The target is a VOC family protein from Hyphomicrobiales: MLDHIGIHTHQLPLMKDFYETALAPLGYEKIFEHEDGAGFGQDGEISLWLVSTGHNGRGVNIALQSEDRLGVVRFYNAAMESGAKSNGGPSLRPQFHPDFFAAFVIDPDGNNLSAICRSPEWVEG

The starting nanobody, numbered sequentially along its chain: QVQLQESGGGLVQAGGSLRLSCATSTHLSRISFVAWFRQAPGKEREFVAVLNLVGGGTDYANSVKNRFTISRDNAKNTVYLQMNSLKPEDTAVYYCAAELSRYYYRRGKYKLNWGQGTQVTVSS

A model of the two together, with the target as the first chain:
């Protein structure tokens, strides 16, 4: 069982702002803040760390769950407004699953980050 | 917060067309997306279409795909729903919904802003 993910970065201030903005639509908050790192998670539990020390990972690919399809759209738009590069806008990808709705971005360090919804739910109105 | 006003509803015969308009109180460049929902009597509100104003992507409910087209006019701060080949089953109150992109950065709760709706009635 995965406990958390750590991302090493040489541009921590930019990455802190990016992840705070991009992950908020998915229910993540910045739980811990320090000049050498930040911790993000839900319900007071950190599951993703940004750290300024160590060797950057290359080819990291992180997919986060969204409760509904609108959360995927919100994630993508927040990430793009924060300087992400698109790696695929919000859409159905039925080759993976009939209800697989996802968006893919590239973060400021070149890591792949995505949000996925596996249900047909758009929003409870 | 953004104010939305729908227009263009009315009575039309099956097979006909209507274009709904969603006028926004601000420039579309400040809006994250615009979506259309509809609600028929005795039914729950259902998704119809969405235009993502970041990148221009669109998605449609299966029931309206290839008959409805969502589009925009930036000069008029308006998003349209072109409805072709209308069926009696399309009869509903149509609502547009949207939210501001910059509202998110101010850490408010995510909440759709809704218009008041426009009635579409399709008769056989």
């Amino acid at each position: 069982m995965l406990d958390h993910i750590g991302i090493h970065t040489h541009q921590l201030p930019l990455m802190k702002d990016f992840y705070e903005t991009a992950l908020a639509p998915l229910g993540y908050e910045k739980i811990f803040e320090h000049e050498d790192g930040a911790g993000f998670g839900q319900d007071g539990e950190i599951s993703l760390w940004l750290v300024s020390t160590g060797h950057n990972g290359r080819g990291v690919n992180i997919a986060l769950q969204s409760e509904d399809r609108l959360g995927v759209v919100r994630f993508y738009n927040a990430a793009m407004e924060s300087g992400a590069k698109s790696n695929g806008g919000p859409s159905l990808r039925p080759q993976f699953h009939p209800d697989f709705f996802a968006a893919f971005v590239i973060d400021p360090d070149g890591n792949n980050l995505s949000a996925i919804c596996r249900s047909p739910e758009w929003v409870e109105g | 917060q953004v104010q939305l006003q729908e227009s263009g509803g009315g009575l039309v015969q099956a097979g006909g067309s209507l274009r709904l308009s969603c006028a926004t109180s601000t420039h579309l460049s400040r809006i994250s997306f615009v979506a259309w929902f509809r609600q028929a009597p005795g039914k729950e509100r259902e998704f119809v279409a969405v235009l993502n104003l970041v990148g221009g992507g669109t998605d449609y409910a299966n029931s309206v795909k290839n008959r409805f087209t969502i589009s925009r006019d930036n000069a008029k701060n308006t998003v349209y729903l072109q409805m072709n080949s209308l069926k009696p089953e399309d009869t509903a109150v149509y609502y547009c919904a949207a939210e501001l992109s910059r509202y998110y950065y101010r850490r408010g709760k995510y909440k759709l802003n809704w218009g008041q709706g426009t009635q579409v009635t399709v008769s056989s």

All structures and outcomes here are computed, with each effect judged by comparing predicted interfaces rather than by measurement.

What does D59H, in the binder's CDR2, do to the starting design?

Prediction: The mutant is expected to be a stronger binder. The aspartate only grazes the target, whereas histidine rests against the target's F101 and W122 and hydrogen-bonds to the backbone of P90. A less charged side chain probably suits this aromatic patch. The mutant becomes the running best.

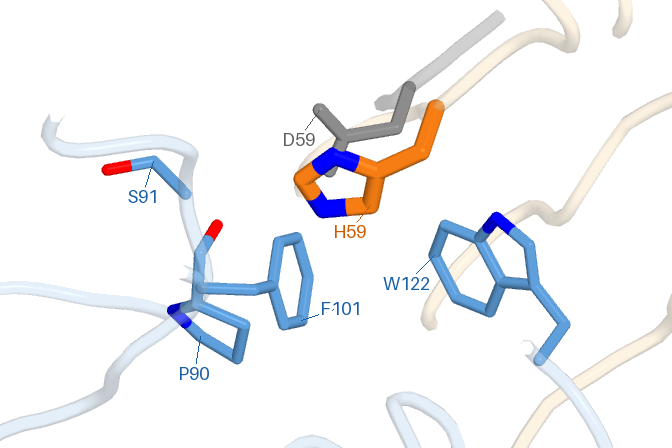
D59H beside the target's P90, F101 and W122, with the old side chain gray, the new one orange and target residues blue. Only one of the repeated predictions is pictured each time, with dashes for its possible hydrogen bonds; the text counts only contacts that most of the models share.

What about S32T in CDR1 together with R106K in CDR3?

Prediction: Binding is predicted to be much weaker. S32 hydrogen-bonds to the target's helical N77 through both backbone and side chain, and threonine loses that hold. Neither residue at 106 has a steady contact, so the threonine's extra methyl is the likelier culprit, though it is not tested alone.

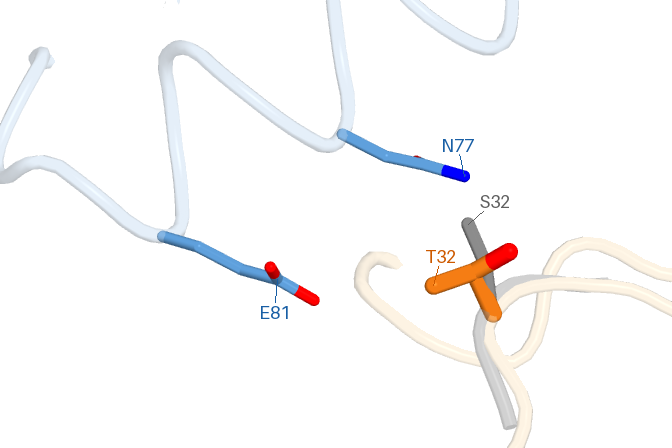
S32T near the target's N77 and E81.

How does the binder fare with N52Y in CDR2 and E99R in CDR3?

Prediction: It is expected to be a far weaker binder, and it cannot be placed reliably on the target. In the running best, N52 hydrogen-bonds to the target's N77 and E99 forms a salt bridge with R74. Tyrosine may be too bulky, and arginine would face a like charge, so either could be responsible.

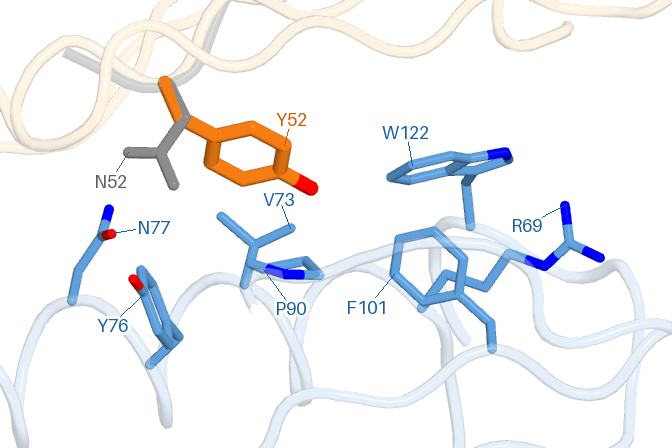
N52Y laid onto the earlier design's pose, near the target's V73, Y76 and N77.

What if F33L in CDR1 joins R106S and K111W in CDR3?

Prediction: This mutant is predicted to bind more weakly. F33 leans on the target's L70, which leucine only brushes, and hydrogen bonds from the binder's S32 and G55 to N77 are lost. Neither S106 nor W111 finds a lasting partner. The blame cannot be assigned to one substitution.

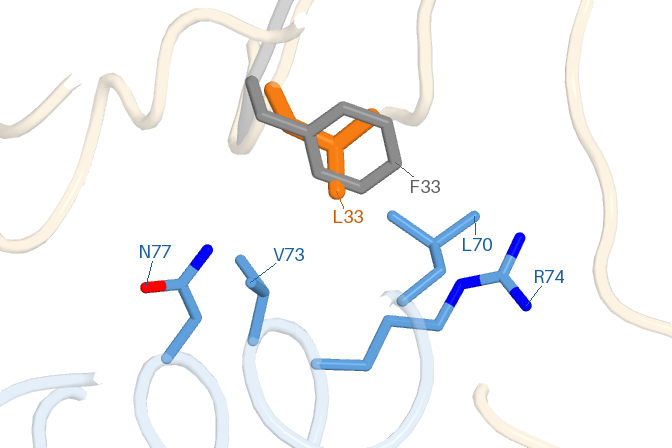
F33L near the target's L70, V73, R74 and N77.

Does Y103L in CDR3 make a difference?

Prediction: Expected binding is about the same. Leucine sits against the target's E81, which tyrosine only skims, but a nonpolar side chain probably gains little beside a carboxylate. The running best keeps Y103.

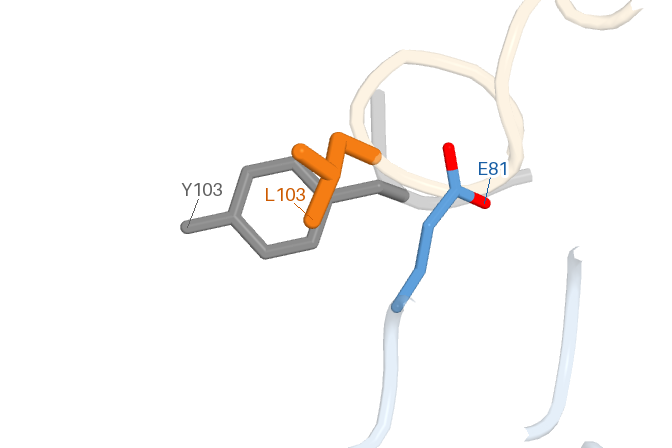
Y103L beside the target's E81.

What happens with N52I in CDR2 and R106T in CDR3?

Prediction: The mutant is predicted to bind far more weakly, with no trustworthy binding geometry. Isoleucine cannot reproduce the hydrogen bond from N52 to the target's N77, while R106 has no stable contact to lose. Both mutants lacking N52 fare badly, which suggests it matters, although each carries another substitution.

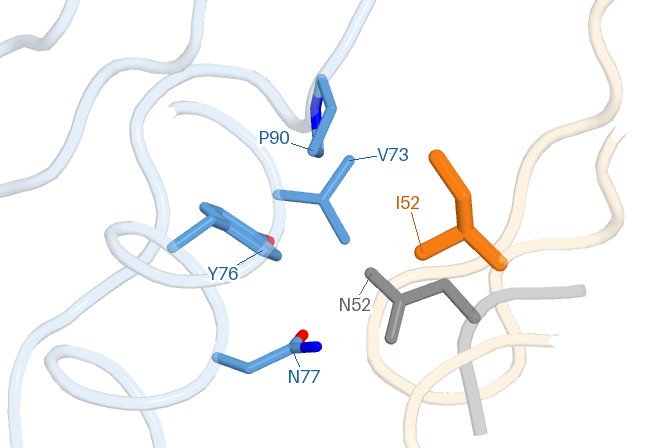
N52I near the target's V73, Y76, N77 and P90.

And V54S alone, in CDR2?

Prediction: A much weaker binder is expected, and its position on the target is uncertain. V54 lies against the target's helix at N77 and E81. Serine is smaller and polar, so the loss of that nonpolar cover is a plausible cause.

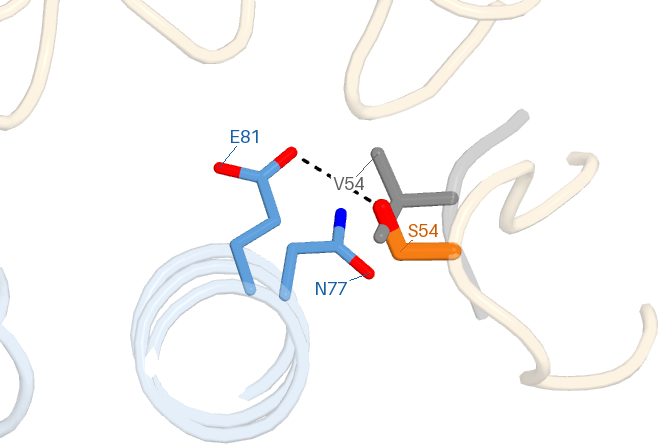
V54S beside the target's N77 and E81.

What comes of pairing H59V in CDR2 with S101K in CDR3?

Prediction: The pair is predicted to bind more tightly. Valine gives up the hydrogen bond to the target's P90 but stays against F101 and W122. Lysine lies along the target's E81, replacing the serine's hydrogen bond. Elsewhere, the binder's F33, F37 and V54 gain nonpolar contacts with V73, W122 and M80, respectively. The credit cannot be divided here, and both substitutions enter the running best.

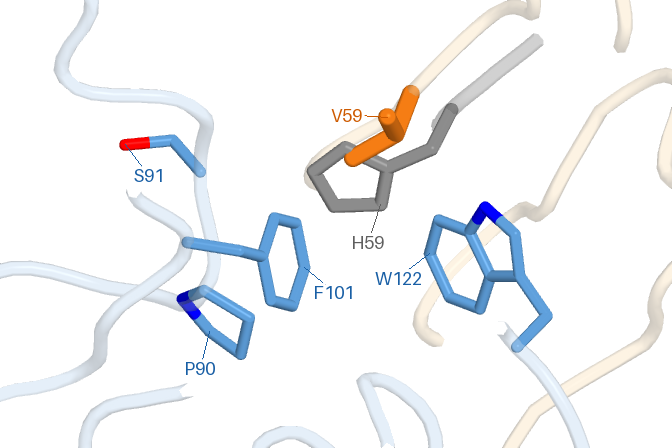
H59V near the target's P90, F101 and W122.

How about V50I in CDR2, with Y105R and R106S in CDR3?

Prediction: This mutant is expected to be a stronger binder. Isoleucine keeps the valine's contact with the target's W122 and also reaches V73. R105 forms a salt bridge with the target's helical E20, where tyrosine had no steady partner, and S106 just skims A24 and E29. Fuller packing and the new charge pair could both help. All three substitutions are carried forward.

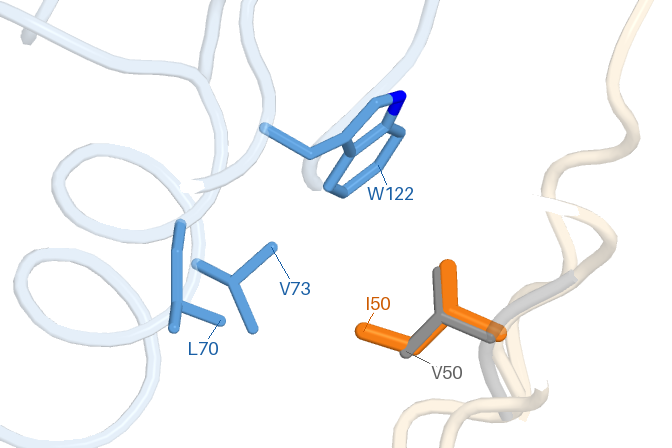
V50I near the target's L70, V73 and W122.

What do V54I and V59D in CDR2 do alongside R105Y in CDR3?

Prediction: Together they are predicted to weaken binding. I54 keeps the target's N77 and M80 and adds E81. D59 still touches F101 and W122, but brings a negative charge to that aromatic patch, and Y105 forfeits the salt bridge to E20. The two reversions seem the likelier causes, leaving the effect of I54 unknown.

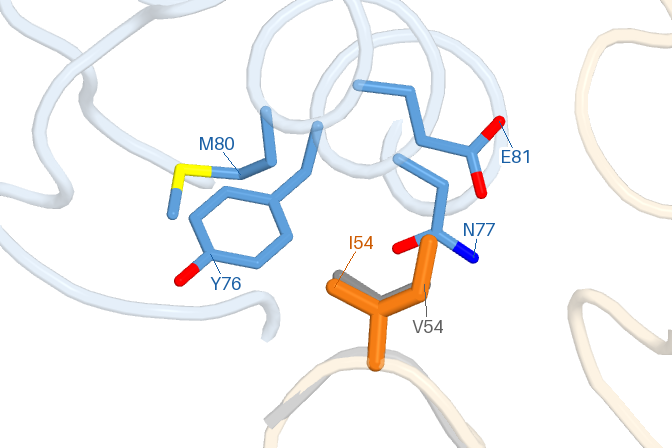
V54I near the target's N77, M80 and E81.

What is the effect of F33L in CDR1 with V59H in CDR2?

Prediction: The mutant is expected to bind about as well as the running best. Leucine loosens the contact with the target's L70 and V73, and the binder's S32 loses a hydrogen bond to N77. Histidine holds F101 and W122 and regains the bond to P90. Leucine at 33 is evidently tolerated in this setting, but neither substitution is kept.

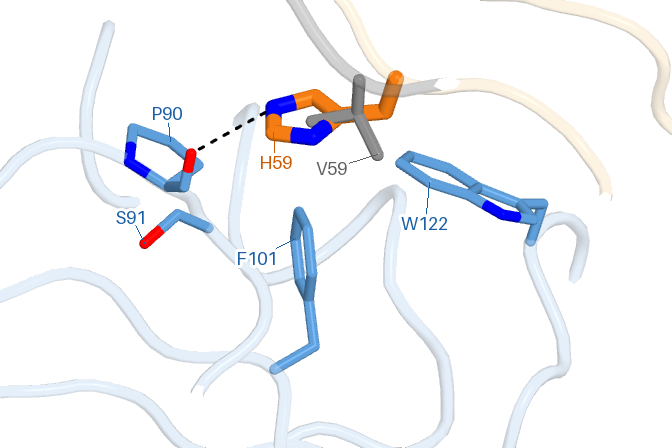
V59H near the target's P90, S91, F101 and W122.

What if S32T in CDR1 comes with Y103Q and Y110T in CDR3?

Prediction: Weaker binding is predicted. T32 retains only the backbone hydrogen bond to the target's N77. Y103 by now covers the target's N77, A78 and E81, and glutamine lets go of them. T110 hydrogen-bonds to R74 but gives up the tyrosine's packing against P25 and R74. Any of these losses may contribute.

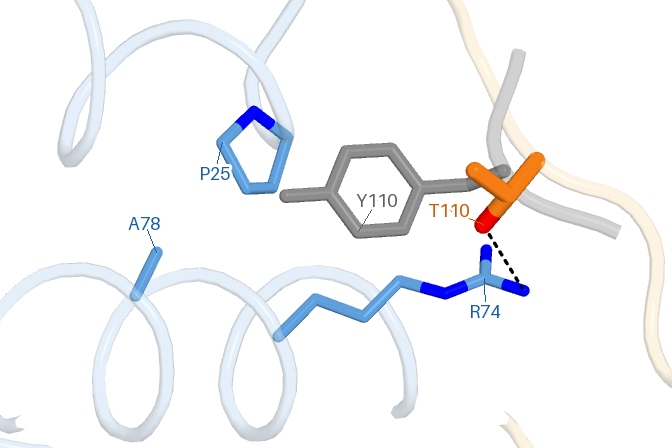
Y110T near the target's P25, R74 and A78.

How do F33Y in CDR1 and K111P in CDR3 fare?

Prediction: The mutant is expected to be a weaker binder. Tyrosine meets the target's L70 and V73 just as phenylalanine does, and proline loses only a glancing touch on R74. The contacts do not explain the result, though a hydroxyl in a nonpolar patch or a constrained loop might.

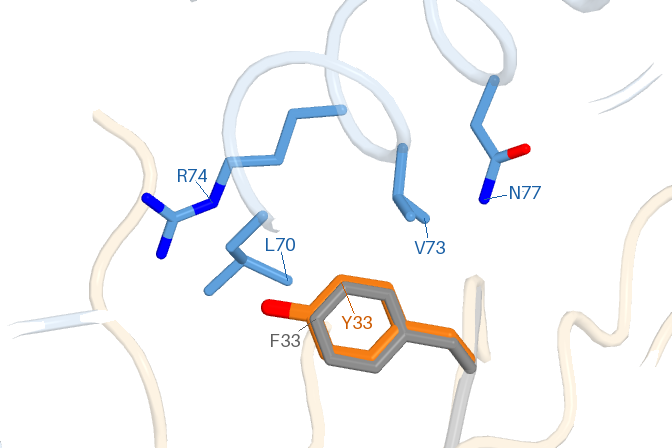
F33Y near the target's L70, V73, R74 and N77.

What does V59H in CDR2 do by itself?

Prediction: Predicted binding is essentially unchanged. Histidine keeps the target's F101 and W122 and adds S91 and the bond to P90, while the binder's F33 and I50 lose V73 and F37 loses W122. Gains and losses may cancel, and valine stays. This hints that S101K contributed to the earlier gain with H59V, although the background has since changed.

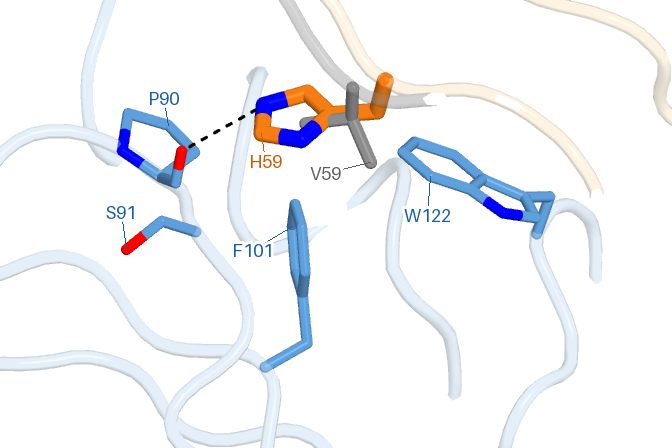
V59H beside the target's P90, S91, F101 and W122.

What about I50V in CDR2 with Y110H in CDR3?

Prediction: This mutant is predicted to bind more weakly, despite a new salt bridge from the binder's K101 to the target's E81. Valine keeps W122 but falls short of V73. Histidine still meets P25 and R74, with a smaller ring than tyrosine. Either reduction in size could be the cause.

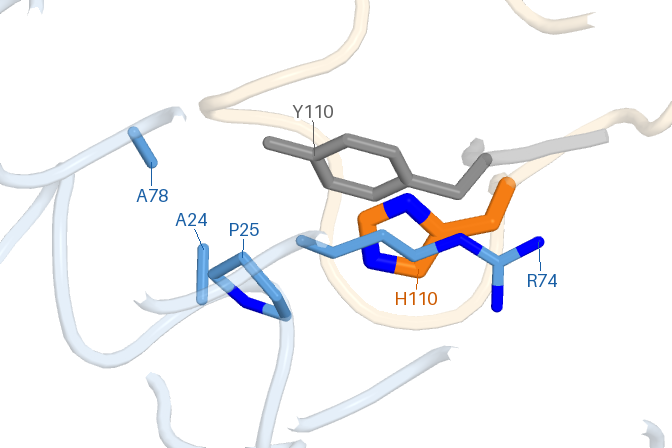
Y110H near the target's A24, P25, R74 and A78.

The best design overall carries V50I, D59V, S101K, Y105R and R106S. Its interface is modelled with confidence, and it is expected to be a much stronger binder than the start.

Final sequence: QVQLQESGGGLVQAGGSLRLSCATSTHLSRISFVAWFRQAPGKEREFVAILNLVGGGTVYANSVKNRFTISRDNAKNTVYLQMNSLKPEDTAVYYCAAELKRYYRSRGKYKLNWGQGTQVTVSS

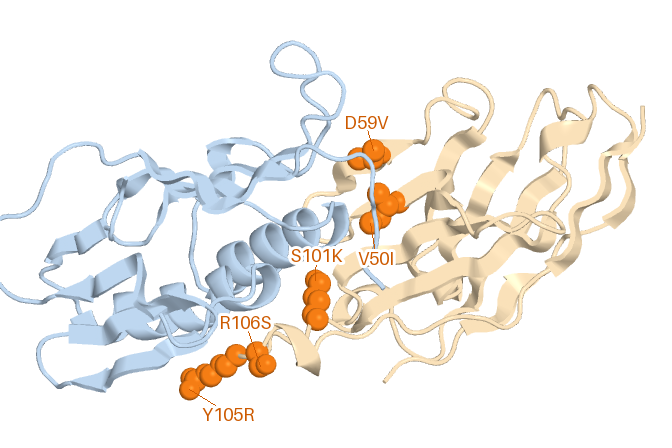
The final complex, with the target pale blue, the binder pale orange and side chains that differ from the start as orange spheres.

The predictions favor a binder that holds the target's helix around N77, with small hydrogen-bonding side chains at S32 and N52 and a nonpolar one at V54. The target's L70, V73, F101 and W122 call for hydrophobic partners, supplied by the binder's F33, I50, V59 and L112 and framework residues F37 and F47. Histidine serves equally well at 59. The binder's Y103 and Y110 cover the target's A78 and E81, and P25 and R74, respectively.

Charges are favored where they meet their opposites: the binder's E99 with the target's R74, R105 with E20, and R107, never substituted, with E67, D68 and E124. The clearest things to avoid are serine at 54 and aspartate at 59. Evidence from combined substitutions also argues against threonine at 32, replacing N52, reversing the charge at 99 and shrinking Y110.